This bacterial SPOR domain-containing protein poses a problem of mixed chemistry: its site sets exposed aromatic and aliphatic side chains among both acids and lysines. A binder, here a nanobody, has to cover the nonpolar surface while accommodating the charges beside it. All structures and binding changes described here are computed by a model, not measured.

Target sequence: MPDTSKIINGKKFMWDFVIYESKKEAQDLMQKFKDDGFEVELIEEENKYLLYTRRVVTEIVVEGEAPV

Starting nanobody: EVQLQASGGGLVQAGGSLRLSCAASGSTSDIRVRAWYRQSPGKERELVAKSALIVKKYADSVKGRFTISNDAAKNTVDLQMNSLKPEDTAVYYCNAIRVFPSDDDDEVQDVWGQGTQVTVSS

Co-folded model of the target and the binder:
């Protein structure tokens, strides 16, 4: 079974729990993830394709706290 | 702890529709995947539909006829089955995968509901 998470560029990415047999299918889903506010990495393992995703947190002004 | 309860099965004529529902009880914040599988007598259990984050994946045999959806208000994952065929006759099982992140290893738990029979007559 693929790893459920990976550290990529110092950040934790989670597997989307789908194994893609086609690179094109994986790349299409990659774009959907990016459009929906995720960072996503395509990993090829054993002639299969995996997507590891991380939700990008948009800067939000939270009452009582400000980014420093 | 999560328990799954499937419902909505029954007898329907070919061309008809059914909606299956899988209610999850307990804490559901750790559920990363919800899926429907089916098994006909003498055959292996097969994936019907899977919902994982924004991804929805369907078996080729049901594409365009079945739709998986989440209902957050009822805490259910539903399978809308349209244009049913006799070959869709099976016991349908719902499945959830829970993931508990940790520093060392993530813990993964498979959860299965009881099956619900769908019978499609000609």
């Amino acid at each position: 079974m693929p790893d459920t998470s990976k550290i990529i560029n110092g950040k934790k990415f989670m597997w989307d729990f789908v194994i893609y047999e086609s690179k094109k299918e994986a790349q299409d889903l990659m774009q959907k993830f990016k459009d929906d506010g995720f960072e996503v990495e395509l990993i090829e393992e054993e002639n299969k394709y995996l997507l590891y995703t991380r939700r990008v947190v948009t800067e939000i002004v939270v009452e009582g706290e400000a980014p420093v | 702890e999560v328990q799954l309860q499937a419902s909505g099965g029954g007898l329907v004529q070919a061309g008809g529709s059914l909606r299956l529902s899988c209610a999850a009880s307990g804490s559901t914040s750790d559920i990363r995947v919800r899926a429907w599988y089916r098994q006909s007598p003498g055959k292996e259990r097969e994936l019907v539909a899977k919902s994982a984050l924004i991804v929805k994946k369907y078996a080729d045999s049901v594409k365009g006829r079945f739709t998986i959806s989440n209902d957050a208000a009822k805490n259910t994952v539903d399978l809308q089955m349209n244009s049913l065929k006799p070959e869709d006759t099976a016991v349908y099982y719902c499945n959830a995968i829970r993931v508990f992140p940790s520093d060392d290893d993530d813990e993964v738990q498979d959860v299965w509901g009881q099956g619900t029979q769908v019978t499609v007559s000609s």

Numbering is sequential along each chain, with no antibody scheme. Initially, the binder's CDR2 lies against target helix residues from E25 to D36, its CDR3 reaches target T4, S5 and K12, and all three CDRs meet target F17. Each variant is built on the template, meaning the best design so far.

## Variant 1: K57H + D106S

K57H + D106S leaves the binder's predicted hold on the target looser than the template's. Binder K57 had paired with target E25, while binder D106 paired with target K12 and hydrogen-bonded to T4 and S5. No reliable pose emerges, so the loss of these salt bridges is only a plausible explanation.

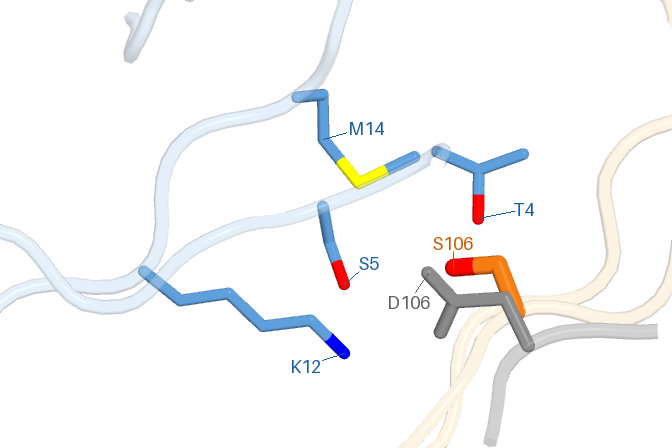
D106S is shown with the old side chain in gray, the new one in orange, and target T4, S5, K12 and M14 in blue. In every panel, a dashed line is a polar contact in that particular model; some don't hold up in repeat predictions, and the text doesn't count them.

## Variant 2: I54Y

With I54Y, the nanobody is predicted to bind about as well as before. Tyrosine keeps isoleucine's contacts with target K32, F33 and D36, reaches L29 and hydrogen-bonds to D36. Binder L53 and V55 lose their packing on that helix, perhaps cancelling the gain, and the edit is not kept.

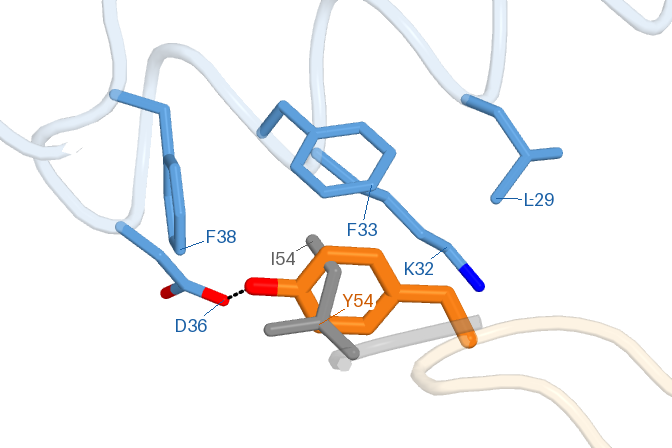
I54Y is shown against target L29, K32, F33 and D36.

## Variant 3: K57N

For K57N, the computed binding verdict is unfavorable. Lysine had rested on target V18 and formed a salt bridge with E25. Asparagine is shorter and neutral, so it probably replaces neither contact, though the model cannot place this variant with confidence.

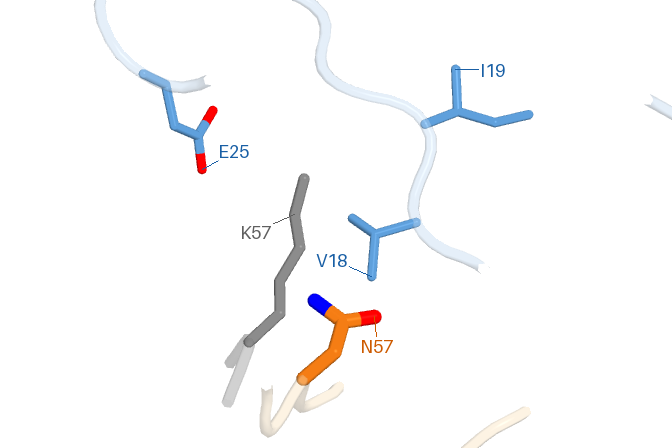
K57N appears beside target V18, I19 and E25.

## Variant 4: P101Y

P101Y tightens the predicted hold. Proline in CDR3 only grazed target K12, whereas tyrosine spreads across T4, S5, K12 and M14, probably filling unused surface. Binder D106 gains a hydrogen bond to the target S5 backbone, while binder V108 slips off T4. This becomes the template.

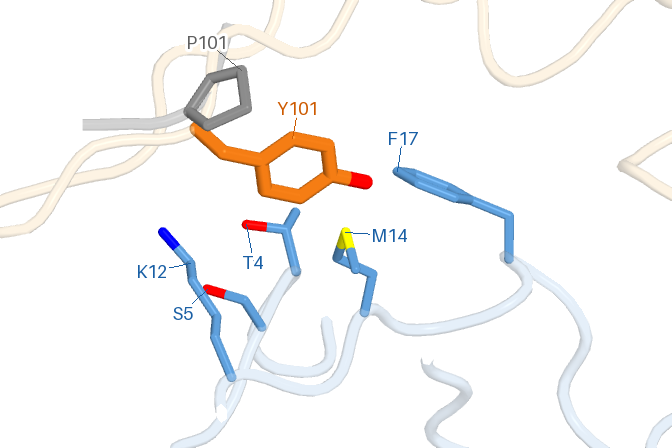
P101Y is shown with target T4, S5, K12 and M14.

## Variant 5: I54Y + K57R

As for I54Y + K57R, the nanobody ends up binding far better in the model. Binder Y54 again adds target L29 and a hydrogen bond to D36. Binder R57 keeps the salt bridge to target E25 but leaves V18, and binder V55 trades target F33 for Y20.

I54Y alone was neutral on an earlier template, which suggests that arginine or the combination matters. Both edits are carried forward.

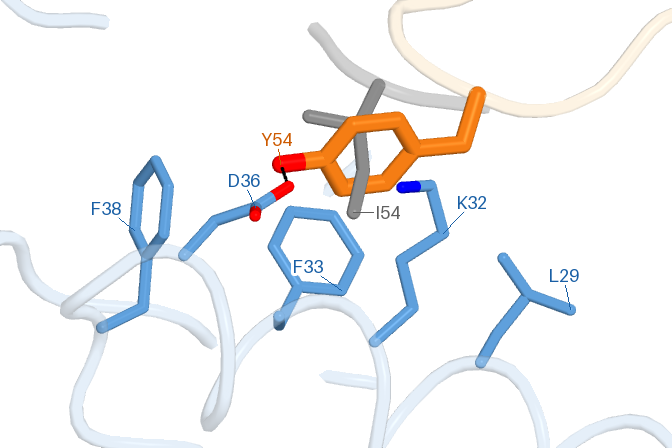
I54Y appears alongside target L29, K32, F33 and D36.

## Variant 6: L53Y + Y101F

Looking at L53Y + Y101F, the predicted verdict is strongly unfavorable. Binder Y53 keeps target F33 and adds D16. Binder F101 retains target M14 but loses S5 and K12, and binder D106 loses some contact with T4 and S5. The missing hydroxyl may help organize this patch, although bulk at binder position 53 could also be responsible.

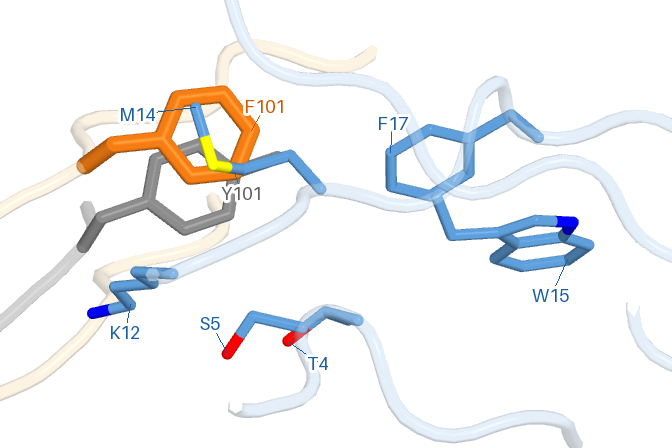
Y101F is shown near target T4, S5, K12 and M14.

## Variant 7: D110N

D110N leaves the modelled hold about as it was. Neither side chain at this CDR3 position makes lasting contact with the target, which probably explains why removing the charge matters little. The template keeps D110.

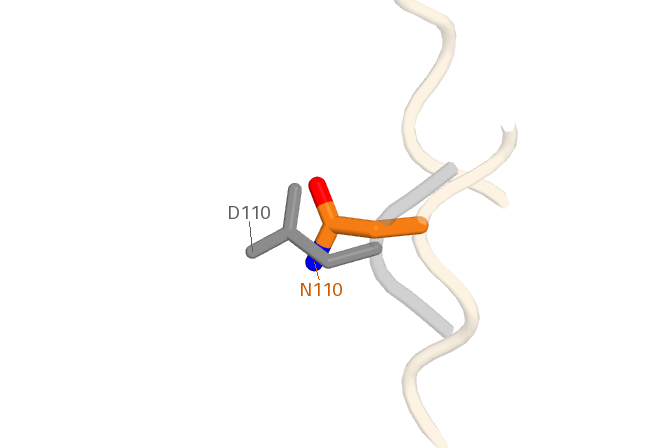
D110N is shown with no target residue close enough to draw.

## Variant 8: L53W + V55L

With L53W + V55L, the nanobody is expected to bind far worse. Where binder L53 touched target F33, tryptophan also reaches D16, F38 and P67. Binder L55 keeps valine's contacts with target V18 and Y20 but loses L29. The binder shifts, suggesting that the larger pair does not fit the original seating.

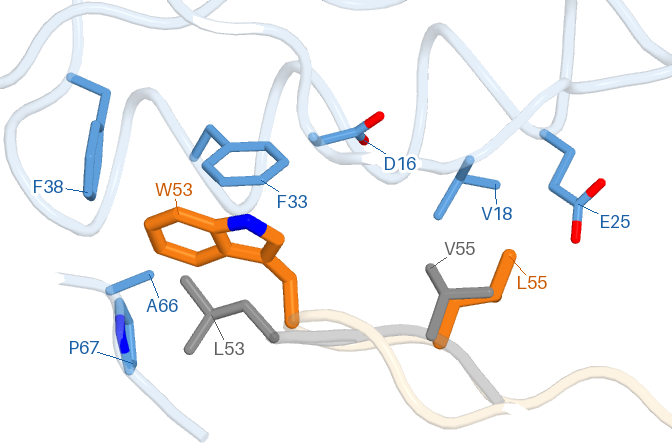
L53W + V55L is shown among target D16, V18, F33, F38 and P67.

## Variant 9: Y54L + Y101E

For Y54L + Y101E, the computed verdict is strongly unfavorable. Leucine stays on target K32 and F33 but gives up L29 and D36. Glutamate exchanges the packing of binder Y101 for a salt bridge to target K12, while binder D106 loses hydrogen bonds to T4 and the S5 backbone. The new charge pair apparently cannot repay these losses.

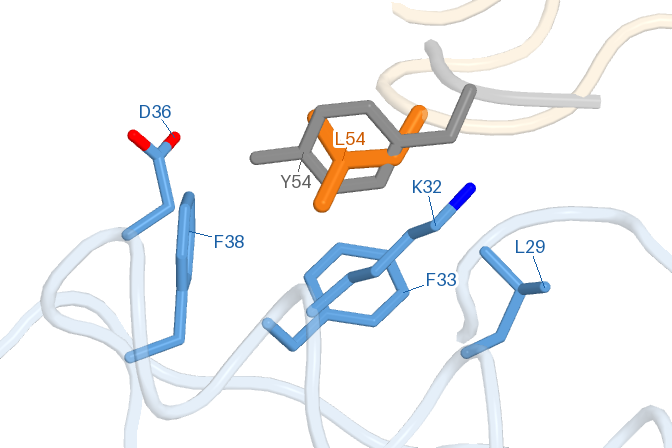
Y54L is shown beside target L29, K32, F33 and D36.

## Variant 10: Y54P + R57F

Y54P + R57F leaves the predicted hold far looser. The edits remove the ring that lay on the target helix and the charge that paired with target E25, and proline may also distort CDR2. With no trustworthy pose, these causes remain conjecture.

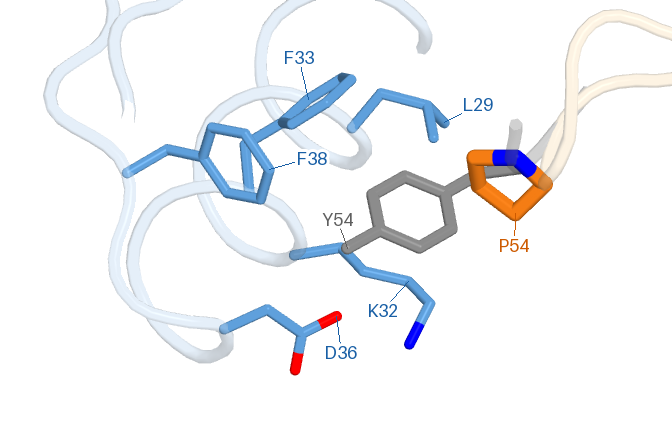
Y54P is laid onto the template's pose near target L29, K32, F33 and D36.

## Variant 11: Y54E + V108L

As for Y54E + V108L, modelled binding ends up far worse. Glutamate forms a salt bridge with target K32, but loses L29 and brings negative charge close to D36, tyrosine's former hydrogen-bond partner. Binder L108 settles on target M1 and F17, where valine made little contact. Repulsion from D36 is a plausible cause, though neither edit is tested alone.

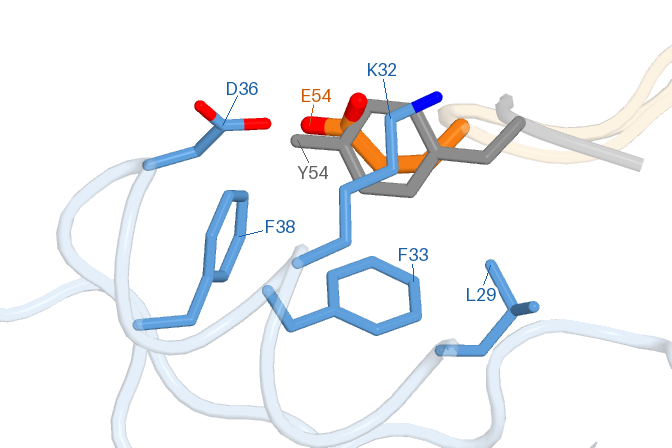
Y54E appears with target L29, K32, F33 and D36.

## Variant 12: K50R + L53G

Looking at K50R + L53G, the predicted verdict is favorable. Arginine preserves lysine's hydrogen bond to the target F17 backbone, while glycine gives up target F33 and only brushes D16. Binder A52 now meets F17 as binder I97 leaves it, and binder R57 gains a hydrogen bond to the target I19 backbone.

Removing a side chain may let CDR2 settle more snugly, but the credit cannot be divided. Both edits enter the template.

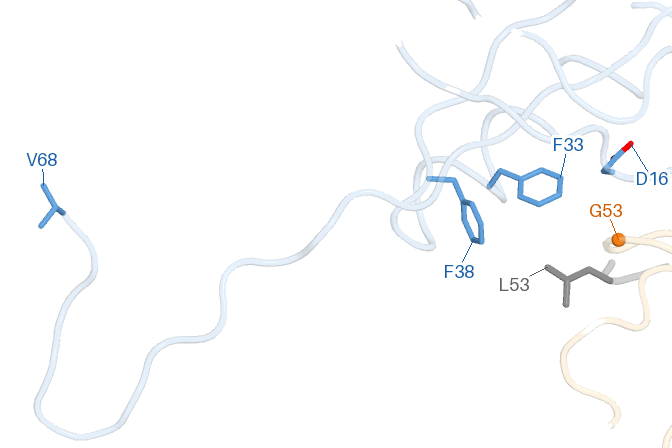
L53G is shown near target D16, F33 and F38.

## Variant 13: Y54N + Y101E

Y54N + Y101E greatly loosens the computed hold. Asparagine hydrogen-bonds to target D36 but abandons L29, K32 and F33, and glutamate again trades broad packing for a salt bridge to target K12. The binder moves, and its R32 and V33 leave target F17. Polar contacts seem a poor substitute for the two rings.

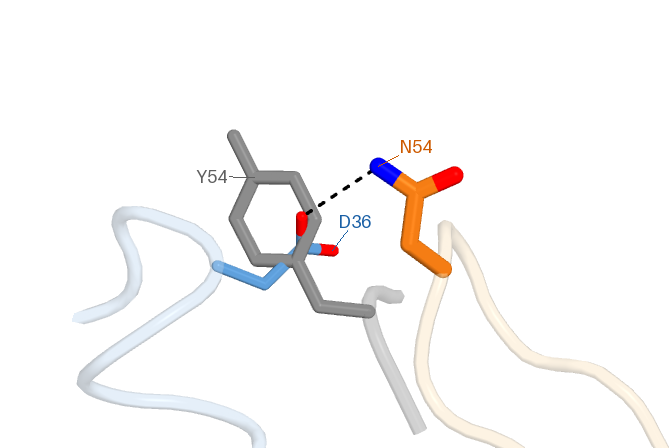
Y54N is shown by target D36, with the old binder laid onto the new pose.

## Variant 14: Y101R + S102H

With Y101R + S102H, the nanobody is predicted to bind worse. Arginine loses tyrosine's packing and puts a positive charge near target K12, while binder H102 lacks the backbone hydrogen bond that serine made to K12. Variants with either charge at binder position 101 have now fallen behind, suggesting a preference for neutral packing.

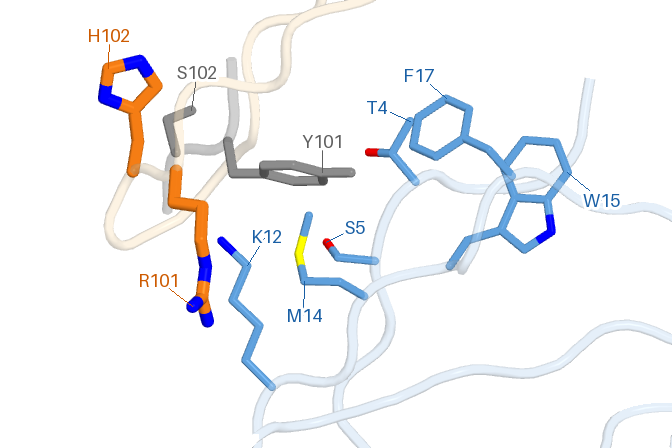
Y101R + S102H appears beside target T4, S5, K12 and M14.

## Variant 15: R50I + G53R

For R50I + G53R, the modelled verdict is strongly unfavorable. Isoleucine cannot supply arginine's hydrogen bond to the target F17 backbone. Binder R53 reaches target F33 and F38, unlike glycine, but approaches the target's own R55, and binder A52 loses F17. The missing bond, repulsion and crowding could all contribute.

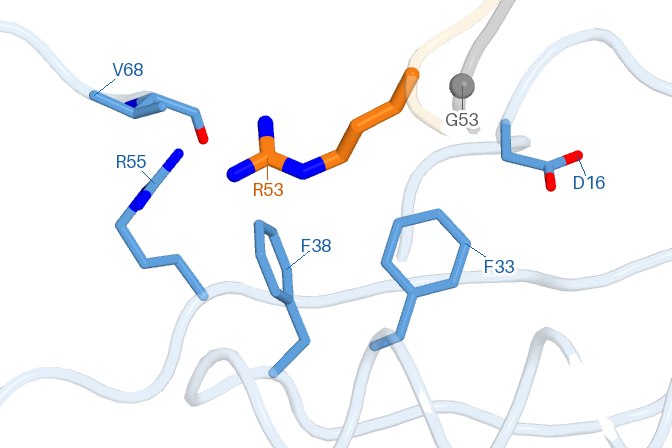
G53R is shown with target D16, F33, F38 and R55.

## Variant 16: D103W + D106P

D103W + D106P leaves the expected hold far looser. Binder D103 hardly met target K12, and tryptophan finds no stable partner. Proline still touches target T4 but forfeits aspartate's hydrogen bonds to T4 and S5 and its salt bridge with K12. Losing that network is the likelier cause, though it is not isolated.

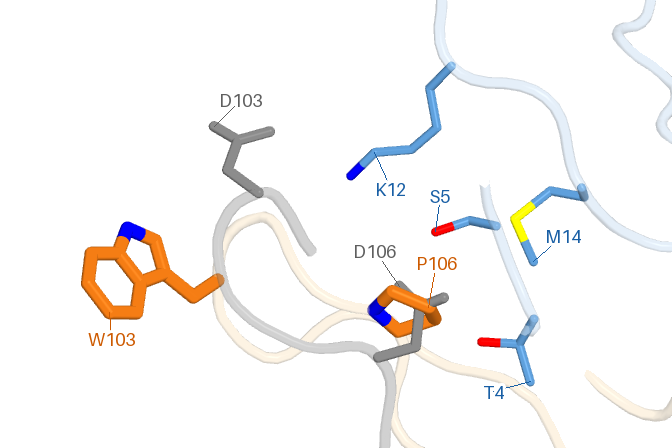
D103W + D106P is shown near target T4, S5, K12 and M14.

## The resulting design

The best design is variant 12, which carries K50R + L53G + I54Y + K57R + P101Y. It is predicted to bind far better than the starting nanobody, with a confidently modelled interface.

Final sequence: EVQLQASGGGLVQAGGSLRLSCAASGSTSDIRVRAWYRQSPGKERELVARSAGYVKRYADSVKGRFTISNDAAKNTVDLQMNSLKPEDTAVYYCNAIRVFYSDDDDEVQDVWGQGTQVTVSS

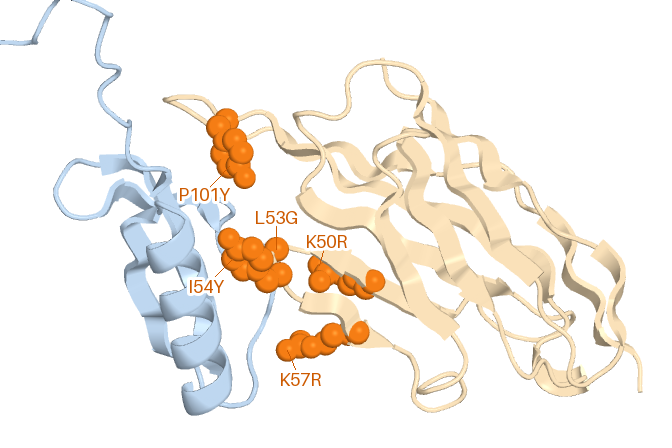
The final complex shows the target in pale blue, the binder in pale orange, and side chains that differ from the start as orange spheres.

The predictions favor tyrosines at two binder positions: 54, covering target L29, K32 and F33 while hydrogen-bonding to D36, and 101, covering target T4, S5, K12 and M14. They also favor a long cation at binder 57 facing target E25, and aspartate at binder 106 facing target T4, S5 and K12. Binder R32, V33, A52 and V99 surround target F17, whose backbone takes a hydrogen bond from a long donor at binder 50. The best design pairs that donor with glycine at 53 and keeps valine at 55. Only P101Y improves predicted binding as a lone edit, so most of these preferences are inferred from combinations.

The predictions argue against bulk at binder 53, an acid beside target D36, cations beside target K12 or R55, proline at binder 54 or 106, and trading either tyrosine's broad packing for a salt bridge.